# A Helical Minibinder on the Chemoreceptor Deamidase CheD

The surface covered by this binder is a mixed patch where strands, loops and helix ends of the target meet. Leucine, isoleucine and phenylalanine side chains give it a greasy character, while serines, lysines and an arginine add polar and charged points along its edges. The target is the bacterial chemoreceptor glutamine deamidase CheD, which modifies receptors used in chemotaxis. No laboratory measurement informed this account: the structures and the binding outcomes are all computational predictions.

Target sequence (CheD): MEVSLKLLQTWVGKEKIKIEKVATGMAIIIWDPFARRCAATHFFSSDESRVEEKIRELLNALGVKDHDFEKLRVKLAGGADVAGLQIGKKFSAAVVNAIRKLKLPVGGYDIGGNVTRTVSFDPVTGRCVISYLIGGQREI

Starting binder, 68 residues: MEKLYKLFESRLKEAKDYVKENFSEEDQKFFLFFVVEFLASDDKEEKKAILKESVKDHPSFFKGLEKL

This is the structural model for those sequences.
Amino acid sequence: MEVSLKLLQTWVGKEKIKIEKVATGMAIIIWDPFARRCAATHFFSSDESRVEEKIRELLNALGVKDHDFEKLRVKLAGGADVAGLQIGKKFSAAVVNAIRKLKLPVGGYDIGGNVTRTVSFDPVTGRCVISYLIGGQREI
Amino acid sequence: MEKLYKLFESRLKEAKDYVKENFSEEDQKFFLFFVVEFLASDDKEEKKAILKESVKDHPSFFKGLEKL
């Protein structure tokens, strides 16, 4: 069973997830490899404090305490600057800064550029595949 | 919120013109991102969620737009 997330939706569980149309916004996946679960969202904000609140919401949904953060792996994608708007850099910077402040380990990322992405993630294996609108794939 | 939703649903061209004439270049860039996402959604509840989140992220911008 695969769950598709729309913009501003959040998911917590063991099911495979797909996040389509990730362009300027950010796909954020927090993976607990021991529980084989993830909390994921497709979100946008240029305000680091608001991003931190969203990330803490994900962490709370996973039921993970601060001392266990080092066991997690974060996957990040998005922040594209389609049409030269530069707003994608503000969104991705806010996420990166919040992740760094919370000291969450980053397990993979695919940020920026002028591309639209589809993100697929399997919480059982940790396999994260980025598919581009104009063909091609890569694992992060 | 309902007033802003109706503005973007029914009077988008007016909102675009007003933003172009009365708001900073930076605000115009965010507004373009918002318009793209709002129009790409074909679900009223998703459109409302996008608007609600955008207002939280840019409260002064949307408050200024309520004058229209």

The binder is a small helical protein that engaged the target through its helices 3 and 4. In the starting model, binder Phe33 on helix 3 packed against target Thr24, Phe44 and Phe91, while Lys29 and Leu32 lay on target Leu85 and Glu26 paired with target Lys90. On helix 4, Ile50 met target Leu7, and Glu53 and Asp57 both formed salt bridges with target Arg50. This design was the first reference.

## 1. F33M/E46D/D57M

The F33M/E46D/D57M mutant's predicted affinity for the target decreased sharply, and the reference was kept. Phe33 had packed on target Thr24, Phe44 and Phe91, Glu46 had only grazed Lys6 and Leu7, and Asp57 had bonded to Ser45, Ser46 and Arg50. The mutant gave no reliable model, so its new contacts are unknown. One likely factor is that Met57 has no charge to pair with target Arg50.

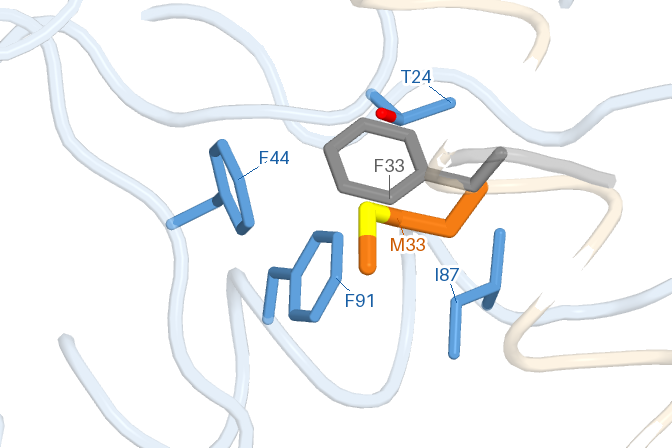
The F33M substitution, with the old side chain in gray, the new one in orange and target residues Thr24, Phe44, Ile87 and Phe91 in blue. Only one of the repeated predictions is pictured each time, with dashes for its possible hydrogen bonds; the text counts only contacts that most of the models share.

## 2. E46T/E53D/K56M

E46T/E53D/K56M vs. the reference: predicted to be far weaker, so the starting design stayed in place. All three positions are on helix 4. Glu53 had packed on target Leu8, Phe43 and Phe44 and paired with Arg50; Glu46 and Lys56 had made only marginal contact. The mutant's pose could not be trusted. Aspartate keeps the negative charge but is shorter, which may have strained the reach to Arg50.

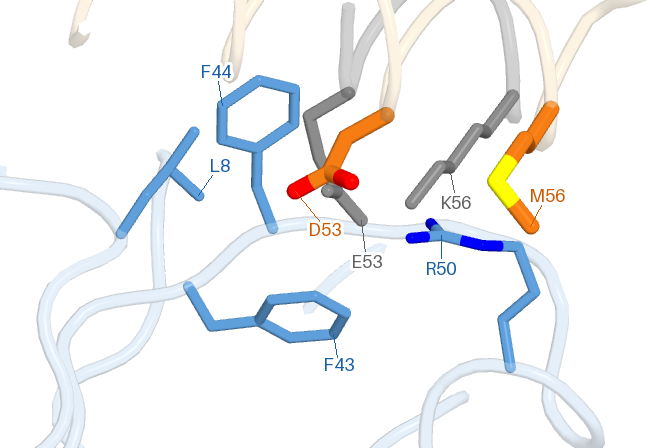
The E53D and K56M substitutions beside target residues Leu8, Phe43, Phe44 and Arg50.

## 3. F8Q/E46N/D57E

The modelled complex between the target and the F8Q/E46N/D57E mutant bound less tightly than the reference, which was retained. Residue 8, on helix 1, had no steady target contact before or after. Asn46 packed on target Lys6 and its side chain hydrogen-bonded to the Leu7 backbone, where Glu46 had done little. Glu57 kept the Arg50 salt bridge and the Ser46 hydrogen bonds, adding Phe91 but losing the hydrogen bond to Ser45. Glu53 no longer packed on Phe43. With more contacts gained than lost, the contacts do not explain the decline.

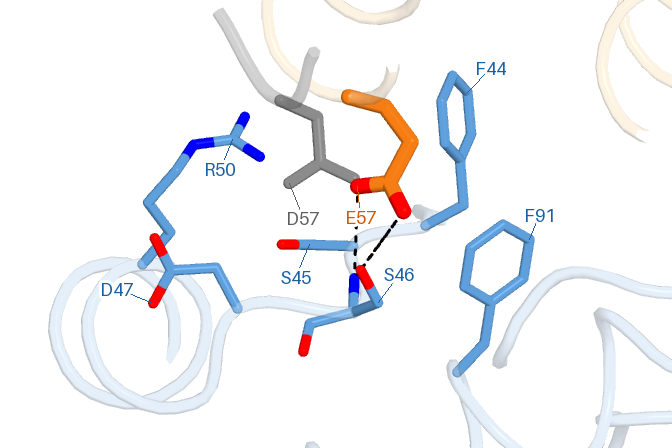
The D57E substitution beside target residues Phe44, Ser45, Ser46, Asp47, Arg50 and Phe91.

## 4. F33V/E53Q

The F33V/E53Q mutant's predicted affinity for the target decreased greatly, leaving the reference unchanged. Phe33 had filled the space around target Thr24, Phe44 and Phe91, and Glu53 had combined packing on Leu8, Phe43 and Phe44 with a salt bridge to Arg50. No dependable pose emerged for the mutant. Valine is smaller than phenylalanine and has no aromatic ring, so poorer packing is a plausible contributor, although E53Q also removed a charge.

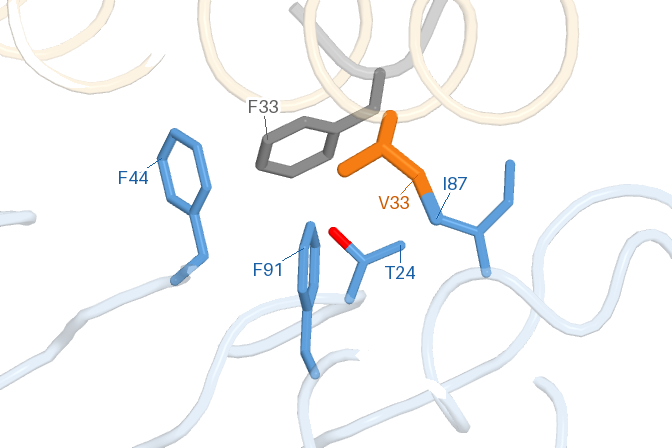
The F33V substitution beside target residues Thr24, Phe44, Ile87 and Phe91.

## 5. L39A/E46H/H58A

L39A/E46H/H58A vs. the reference: stronger, by prediction, and the triple mutant became the new reference. Residue 39, on helix 3, had no steady target contact in either model, and Ala58 gave up only a glancing touch on target Ser46. On helix 4, His46 packed on target Lys6 and its side chain hydrogen-bonded to the backbone of Leu7, both of which Glu46 had merely brushed. Histidine's ability to pack and hydrogen-bond together may have helped, but the three substitutions were not separated.

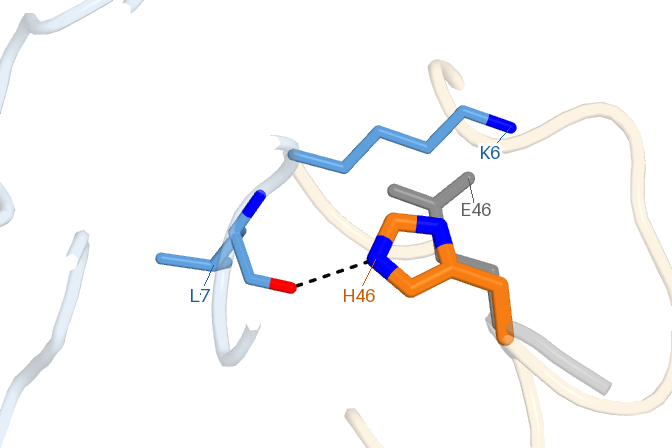
The E46H substitution beside target residues Lys6 and Leu7.

## 6. F33L/E37P/D57E

The complex between the target and the F33L/E37P/D57E mutant was predicted to bind less tightly than the reference, so the design from mutant 5 was kept. Leu33 held on to target Thr24 and reached Ile87, but lost Phe44 and Phe91. Pro37 still packed on Leu7. Glu57 kept its hydrogen bonds to Ser46 and exchanged packing on Ser45 for Phe91. Elsewhere, Glu26 lost its salt bridge with target Lys90. Leucine has no aromatic ring to set against the two target phenylalanines, a probable part of the loss.

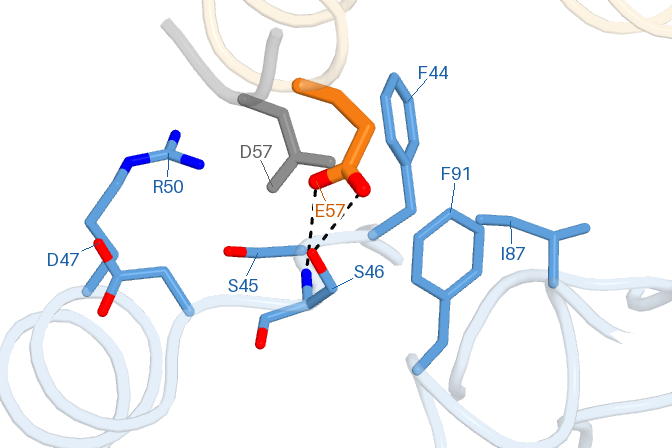
The D57E substitution beside target residues Phe44, Ser45, Ser46, Asp47, Arg50, Ile87 and Phe91.

## 7. K29Q/A49K

The K29Q/A49K mutant's affinity for the target increased in the predictions, and it became the new reference. On helix 3, Gln29 kept the packing on target Leu85 and added a side-chain hydrogen bond to the backbone of Gln86. On helix 4, Ala49 had scarcely met target Leu8, whereas Lys49 packed on it and hydrogen-bonded to its backbone. Both new side chains are long and polar, which probably suits exposed target backbone; their separate shares are unknown.

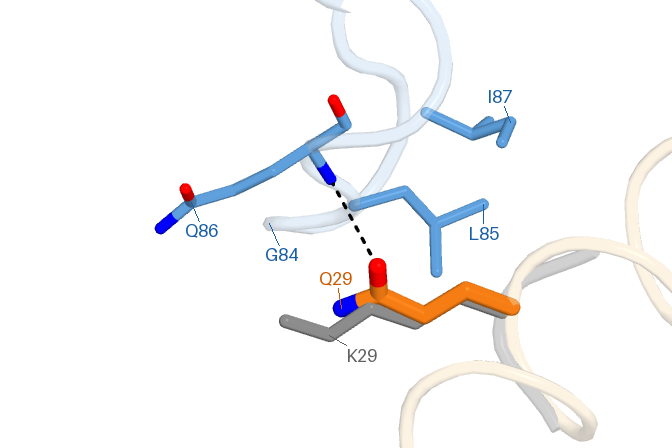
The K29Q substitution beside target residues Gly84, Leu85, Gln86 and Ile87.

## 8. F33L/H46Q

F33L/H46Q vs. the reference: much weaker in the predictions, and the design from mutant 7 was retained. Phe33 had packed on target Thr24, Phe44 and Phe91; His46 had packed on Lys6 and hydrogen-bonded to the Leu7 backbone. The model of the mutant was too uncertain to show what replaced these contacts. Loss of the aromatic ring at position 33 is a reasonable suspect, but H46Q cannot be excluded.

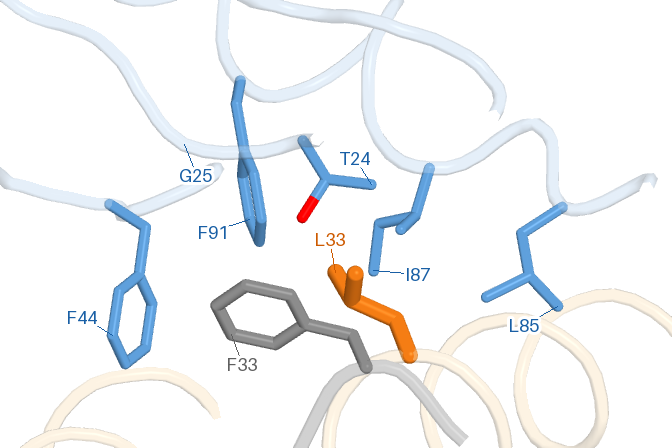
The F33L substitution beside target residues Thr24, Gly25, Phe44, Leu85, Ile87 and Phe91.

## 9. Q29M/E37D/D42E

The complex between the target and the Q29M/E37D/D42E mutant was predicted to bind far less tightly than the reference, which stayed as it was. Gln29 had packed on target Leu85 and hydrogen-bonded to the Gln86 backbone, Glu37 had packed on Leu7, and Asp42, in a loop, had paired with Lys6. No credible pose was obtained. Methionine cannot replace glutamine's hydrogen bond, which may account for some of the drop.

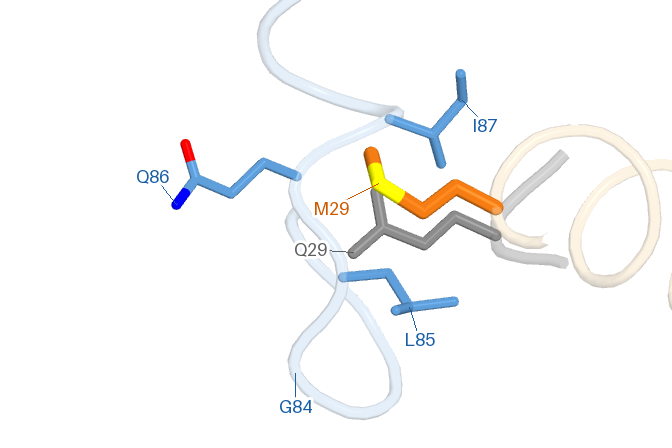
The Q29M substitution beside target residues Gly84, Leu85, Gln86 and Ile87.

## 10. L32K/H46N/D57E

The L32K/H46N/D57E mutant's affinity for the target was, by prediction, maintained at about the same level, and the reference was not replaced. Lys32 still packed on target Leu85, probably through the greasy part of its long chain. Asn46 only skimmed Lys6 and Leu7, whereas Glu57 preserved the Arg50 salt bridge and the hydrogen bonds to Ser46. The side-chain hydrogen bonds of Gln29 and Lys49 to target backbone disappeared. What offset these losses is not evident from the contacts.

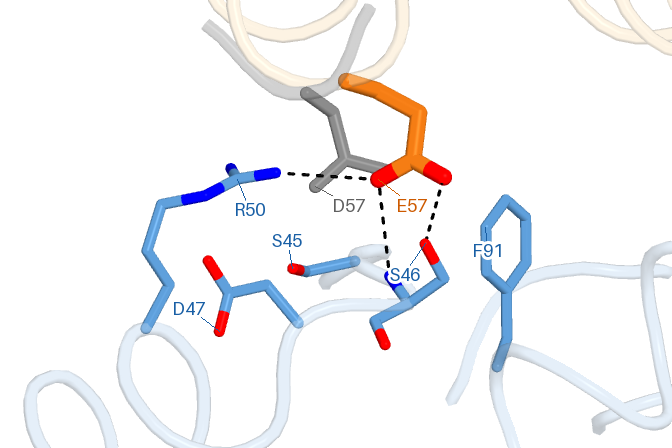
The D57E substitution beside target residues Ser45, Ser46, Asp47, Arg50 and Phe91.

## 11. L32I/S54D

L32I/S54D vs. the reference: far weaker, as computed, so the design from mutant 7 remained. Leu32, on helix 3, had packed on target Leu85, and Ser54, on helix 4, had lightly touched Phe44. The mutant's placement on the target was unreliable. Neither original contact was extensive, and nothing in them explains so large a fall.

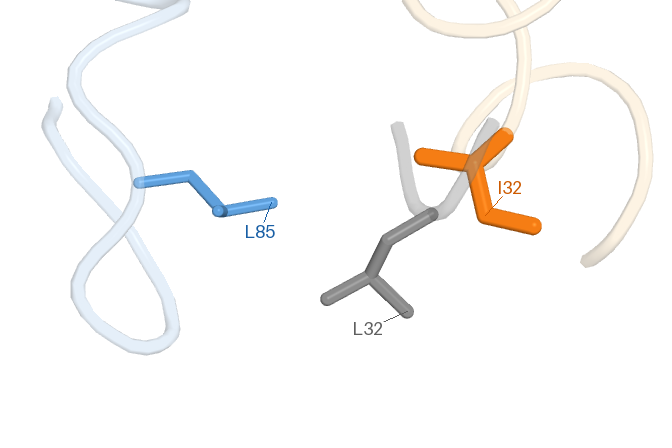
The L32I substitution beside target residue Leu85.

## 12. F8M/F30E/L32K

The complex between the target and the F8M/F30E/L32K mutant was predicted to bind more tightly than the reference, and this mutant took its place. Residue 8 again lacked steady target contact. On helix 3, Glu30 kept Phe30's packing on target Ile87 and Phe91 and added a hydrogen bond to Ser46. Lys32 made less of Leu85 than Leu32 had, while the neighboring Phe33 now packed on both Leu85 and Ile87. The added polar contact of Glu30 may have contributed, but no single substitution can be credited.

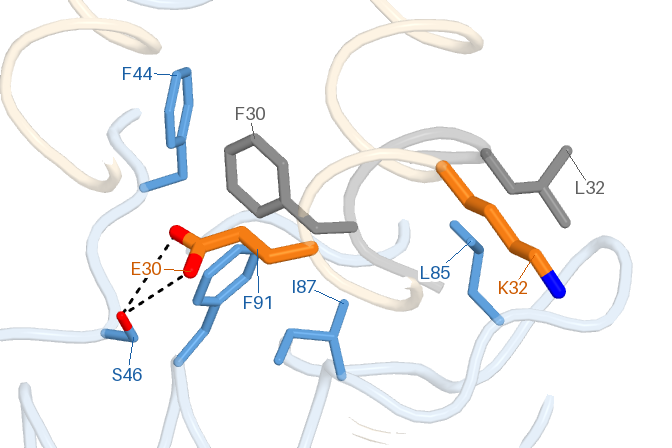
The F30E and L32K substitutions beside target residues Phe44, Ser46, Leu85, Ile87 and Phe91.

## 13. F34Y/K49F/K56E

The F34Y/K49F/K56E mutant's predicted affinity for the target decreased strongly, and the design from mutant 12 was kept. Phe34 had packed on target Phe44, Lys49 had packed on Leu8 and hydrogen-bonded to its backbone, and Lys56 had sat at the margin of Arg50. The mutant's pose was not trustworthy. Phenylalanine at position 49 has no side-chain group to restore the lost hydrogen bond, one possible cause among three changes.

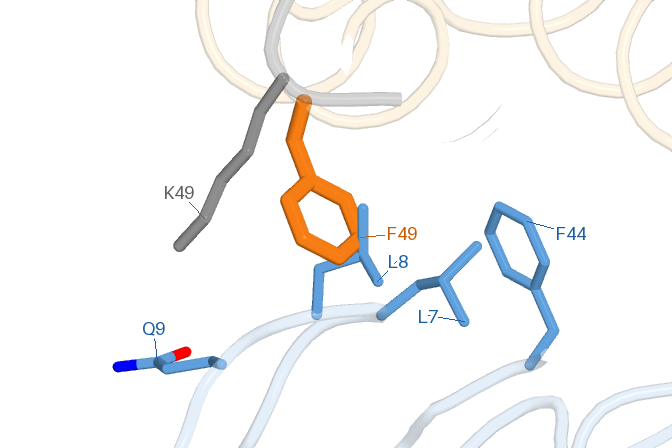
The K49F substitution, with the mutant laid onto the earlier design's pose, beside target residues Leu7, Leu8, Gln9 and Phe44.

## 14. H46F/K49V

H46F/K49V vs. the reference: predicted to be far weaker, and the reference was unchanged. His46 and Lys49, both on helix 4, had each packed on the target and hydrogen-bonded to its backbone, at Leu7 and Leu8 respectively. The modelling gave no firm position for the mutant. Both replacements are nonpolar and cannot form those side-chain hydrogen bonds, which plausibly weakened this edge.

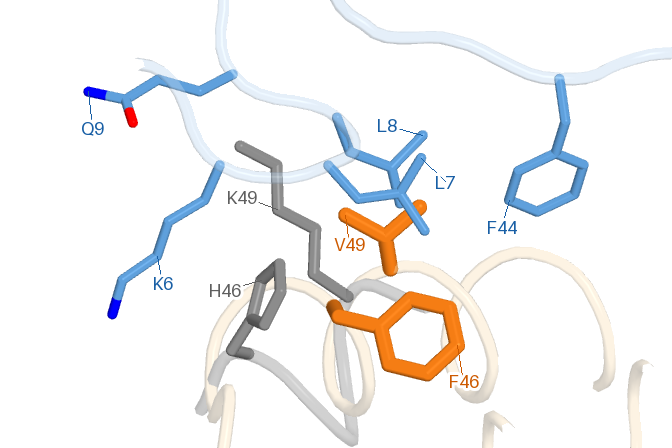
The H46F and K49V substitutions, with the mutant laid onto the earlier design's pose, beside target residues Leu7, Leu8, Lys6, Gln9 and Phe44.

## 15. F34Y/I50R/E53R

The complex between the target and the F34Y/I50R/E53R mutant was predicted to bind much less tightly than the reference, which was retained. Phe34 had packed on target Phe44, Ile50 on Leu7 and Leu8, and Glu53 on Leu8, Phe43 and Phe44 while pairing with Arg50. The resulting pose was too doubtful to interpret. E53R turned an attraction into a likely repulsion, setting one arginine against another.

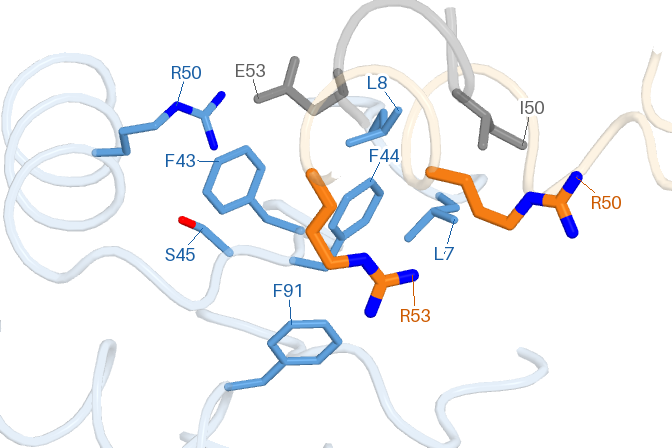
The E53R and I50R substitutions, with the mutant laid onto the earlier design's pose, beside target residues Leu7, Leu8, Phe43, Phe44, Ser45, Arg50 and Phe91.

## 16. E30F/F61L

The E30F/F61L mutant's affinity for the target was maintained, to within a small margin, in the predictions; the reference stood. Phe30 gave up the hydrogen bond to target Ser46 but packed on Phe44 as well as Ile87 and Phe91. Residue 61, on helix 5, had no steady target contact in either form. Phe34 lost its packing on Phe44. Aromatic packing seems to have roughly offset the missing hydrogen bond at position 30.

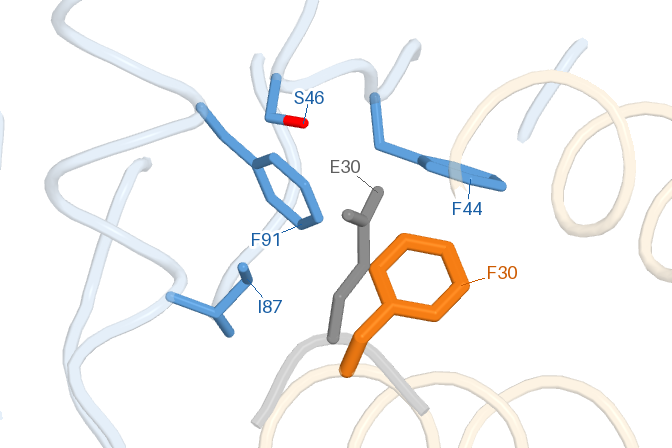
The E30F substitution beside target residues Phe44, Ser46, Ile87 and Phe91.

## 17. H46E/K49A/S60E

H46E/K49A/S60E vs. the reference: far weaker by prediction, with the reference again kept. Glu46 and Ala49 retained only faint contact with target Lys6, Leu7 and Leu8, and both side-chain hydrogen bonds to the target backbone vanished. Residue 60, on helix 5, lay away from steady contact throughout. Alanine is too short and nonpolar to do the work of Lys49, a likely part of the loss.

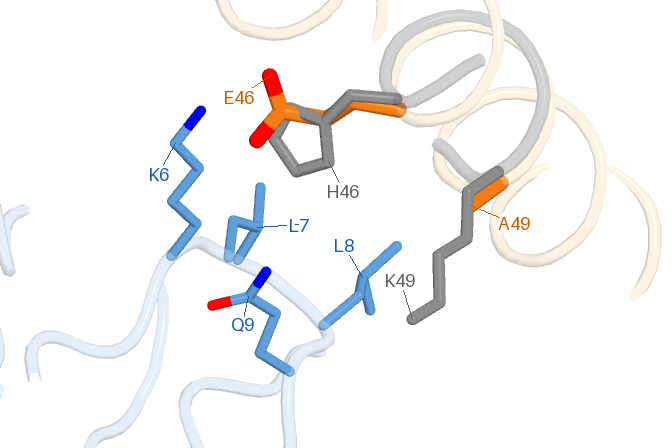
The H46E and K49A substitutions beside target residues Lys6, Leu7, Leu8 and Gln9.

## 18. E53I/S54A/K56G

The complex between the target and the E53I/S54A/K56G mutant was predicted to bind far less tightly than the reference, which was kept. Ile53 still packed on target Leu8, Phe43 and Phe44, but the salt bridge with Arg50 was gone. Ala54 lost a slight touch on Phe44, and Gly56 formed a hydrogen bond to Arg50 through its own backbone. Since the packing at position 53 survived, the missing charge is a plausible reason for the decline.

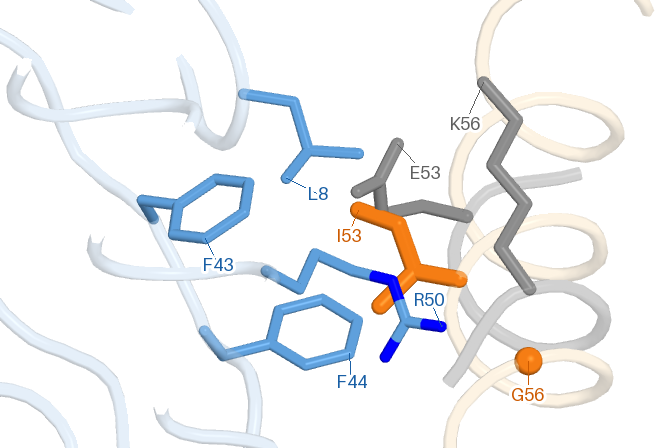
The E53I and K56G substitutions beside target residues Leu8, Phe43, Phe44 and Arg50.

## 19. E26Y/F34M/S54A

The E26Y/F34M/S54A mutant's predicted affinity for the target decreased markedly, and the reference was not replaced. Tyr26 packed on target Lys90 but could not keep the salt bridge that Glu26 had formed, since tyrosine normally carries no charge; this may have cost binding. Met34 barely met Phe44, whereas Ala54 now packed on it. Gln29 shifted its side-chain hydrogen bond to the Ile87 backbone.

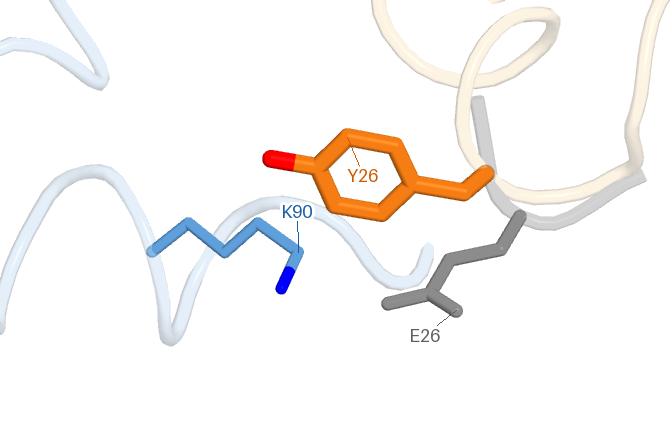
The E26Y substitution beside target residue Lys90.

## The final design

The best design overall was mutant 12, which also carries the substitutions from mutants 5 and 7. It was predicted to bind far more strongly than the starting design, with a confidently modelled interface.

Final binder sequence: MEKLYKLMESRLKEAKDYVKENFSEEDQQEFKFFVVEFAASDDKEHKKKILKESVKDAPSFFKGLEKL

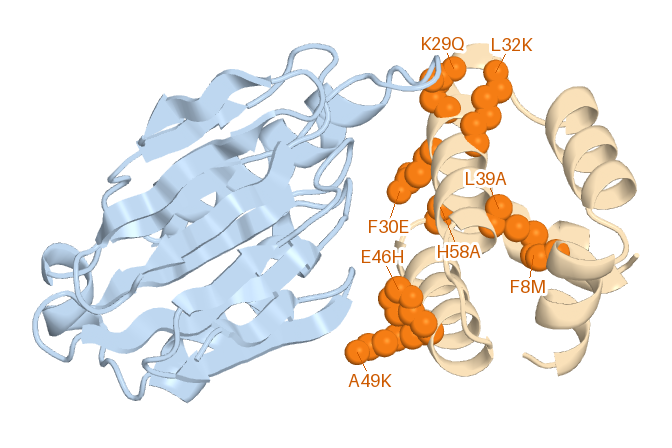
The whole final complex, with the target in pale blue, the binder in pale orange and the side chains that differ from the start as orange spheres.

## What this target wants from a binder

The predictions favor a binder that presses an aromatic core from helix 3 into the greasy patch and surrounds it with well-placed polar groups. Phe33 is central, facing target Thr24, Phe44, Leu85, Ile87 and Phe91. Methionine, valine and leucine there all accompanied losses, though always alongside other changes. Phe34 also seems best left as phenylalanine, with the same reservation.

Charge matters at the edges. Glu26 faces target Lys90, and Glu53 faces Arg50 while packing on Leu8, Phe43 and Phe44. Every replacement tried at position 53, including the shorter aspartate, came with a large predicted loss. Position 57 also calls for an acid: aspartate is the safer choice, and glutamate was tolerated in one combination but not in two others.

Along target residues 6 to 8 and at Gln86, side chains that hydrogen-bond to the backbone are favored: histidine at binder position 46, lysine at 49 and glutamine at 29. Asparagine at 46 fitted one combination of equal predicted strength, so histidine is not strictly required. Nonpolar replacements at 49 are best avoided. Position 50 should probably stay greasy against Leu7 and Leu8.

Positions 30 and 32 are more flexible. Glutamate and phenylalanine performed about equally at 30, and lysine was acceptable at 32. Because most substitutions were made in groups, these are preferences suggested by predictions, not proven rules.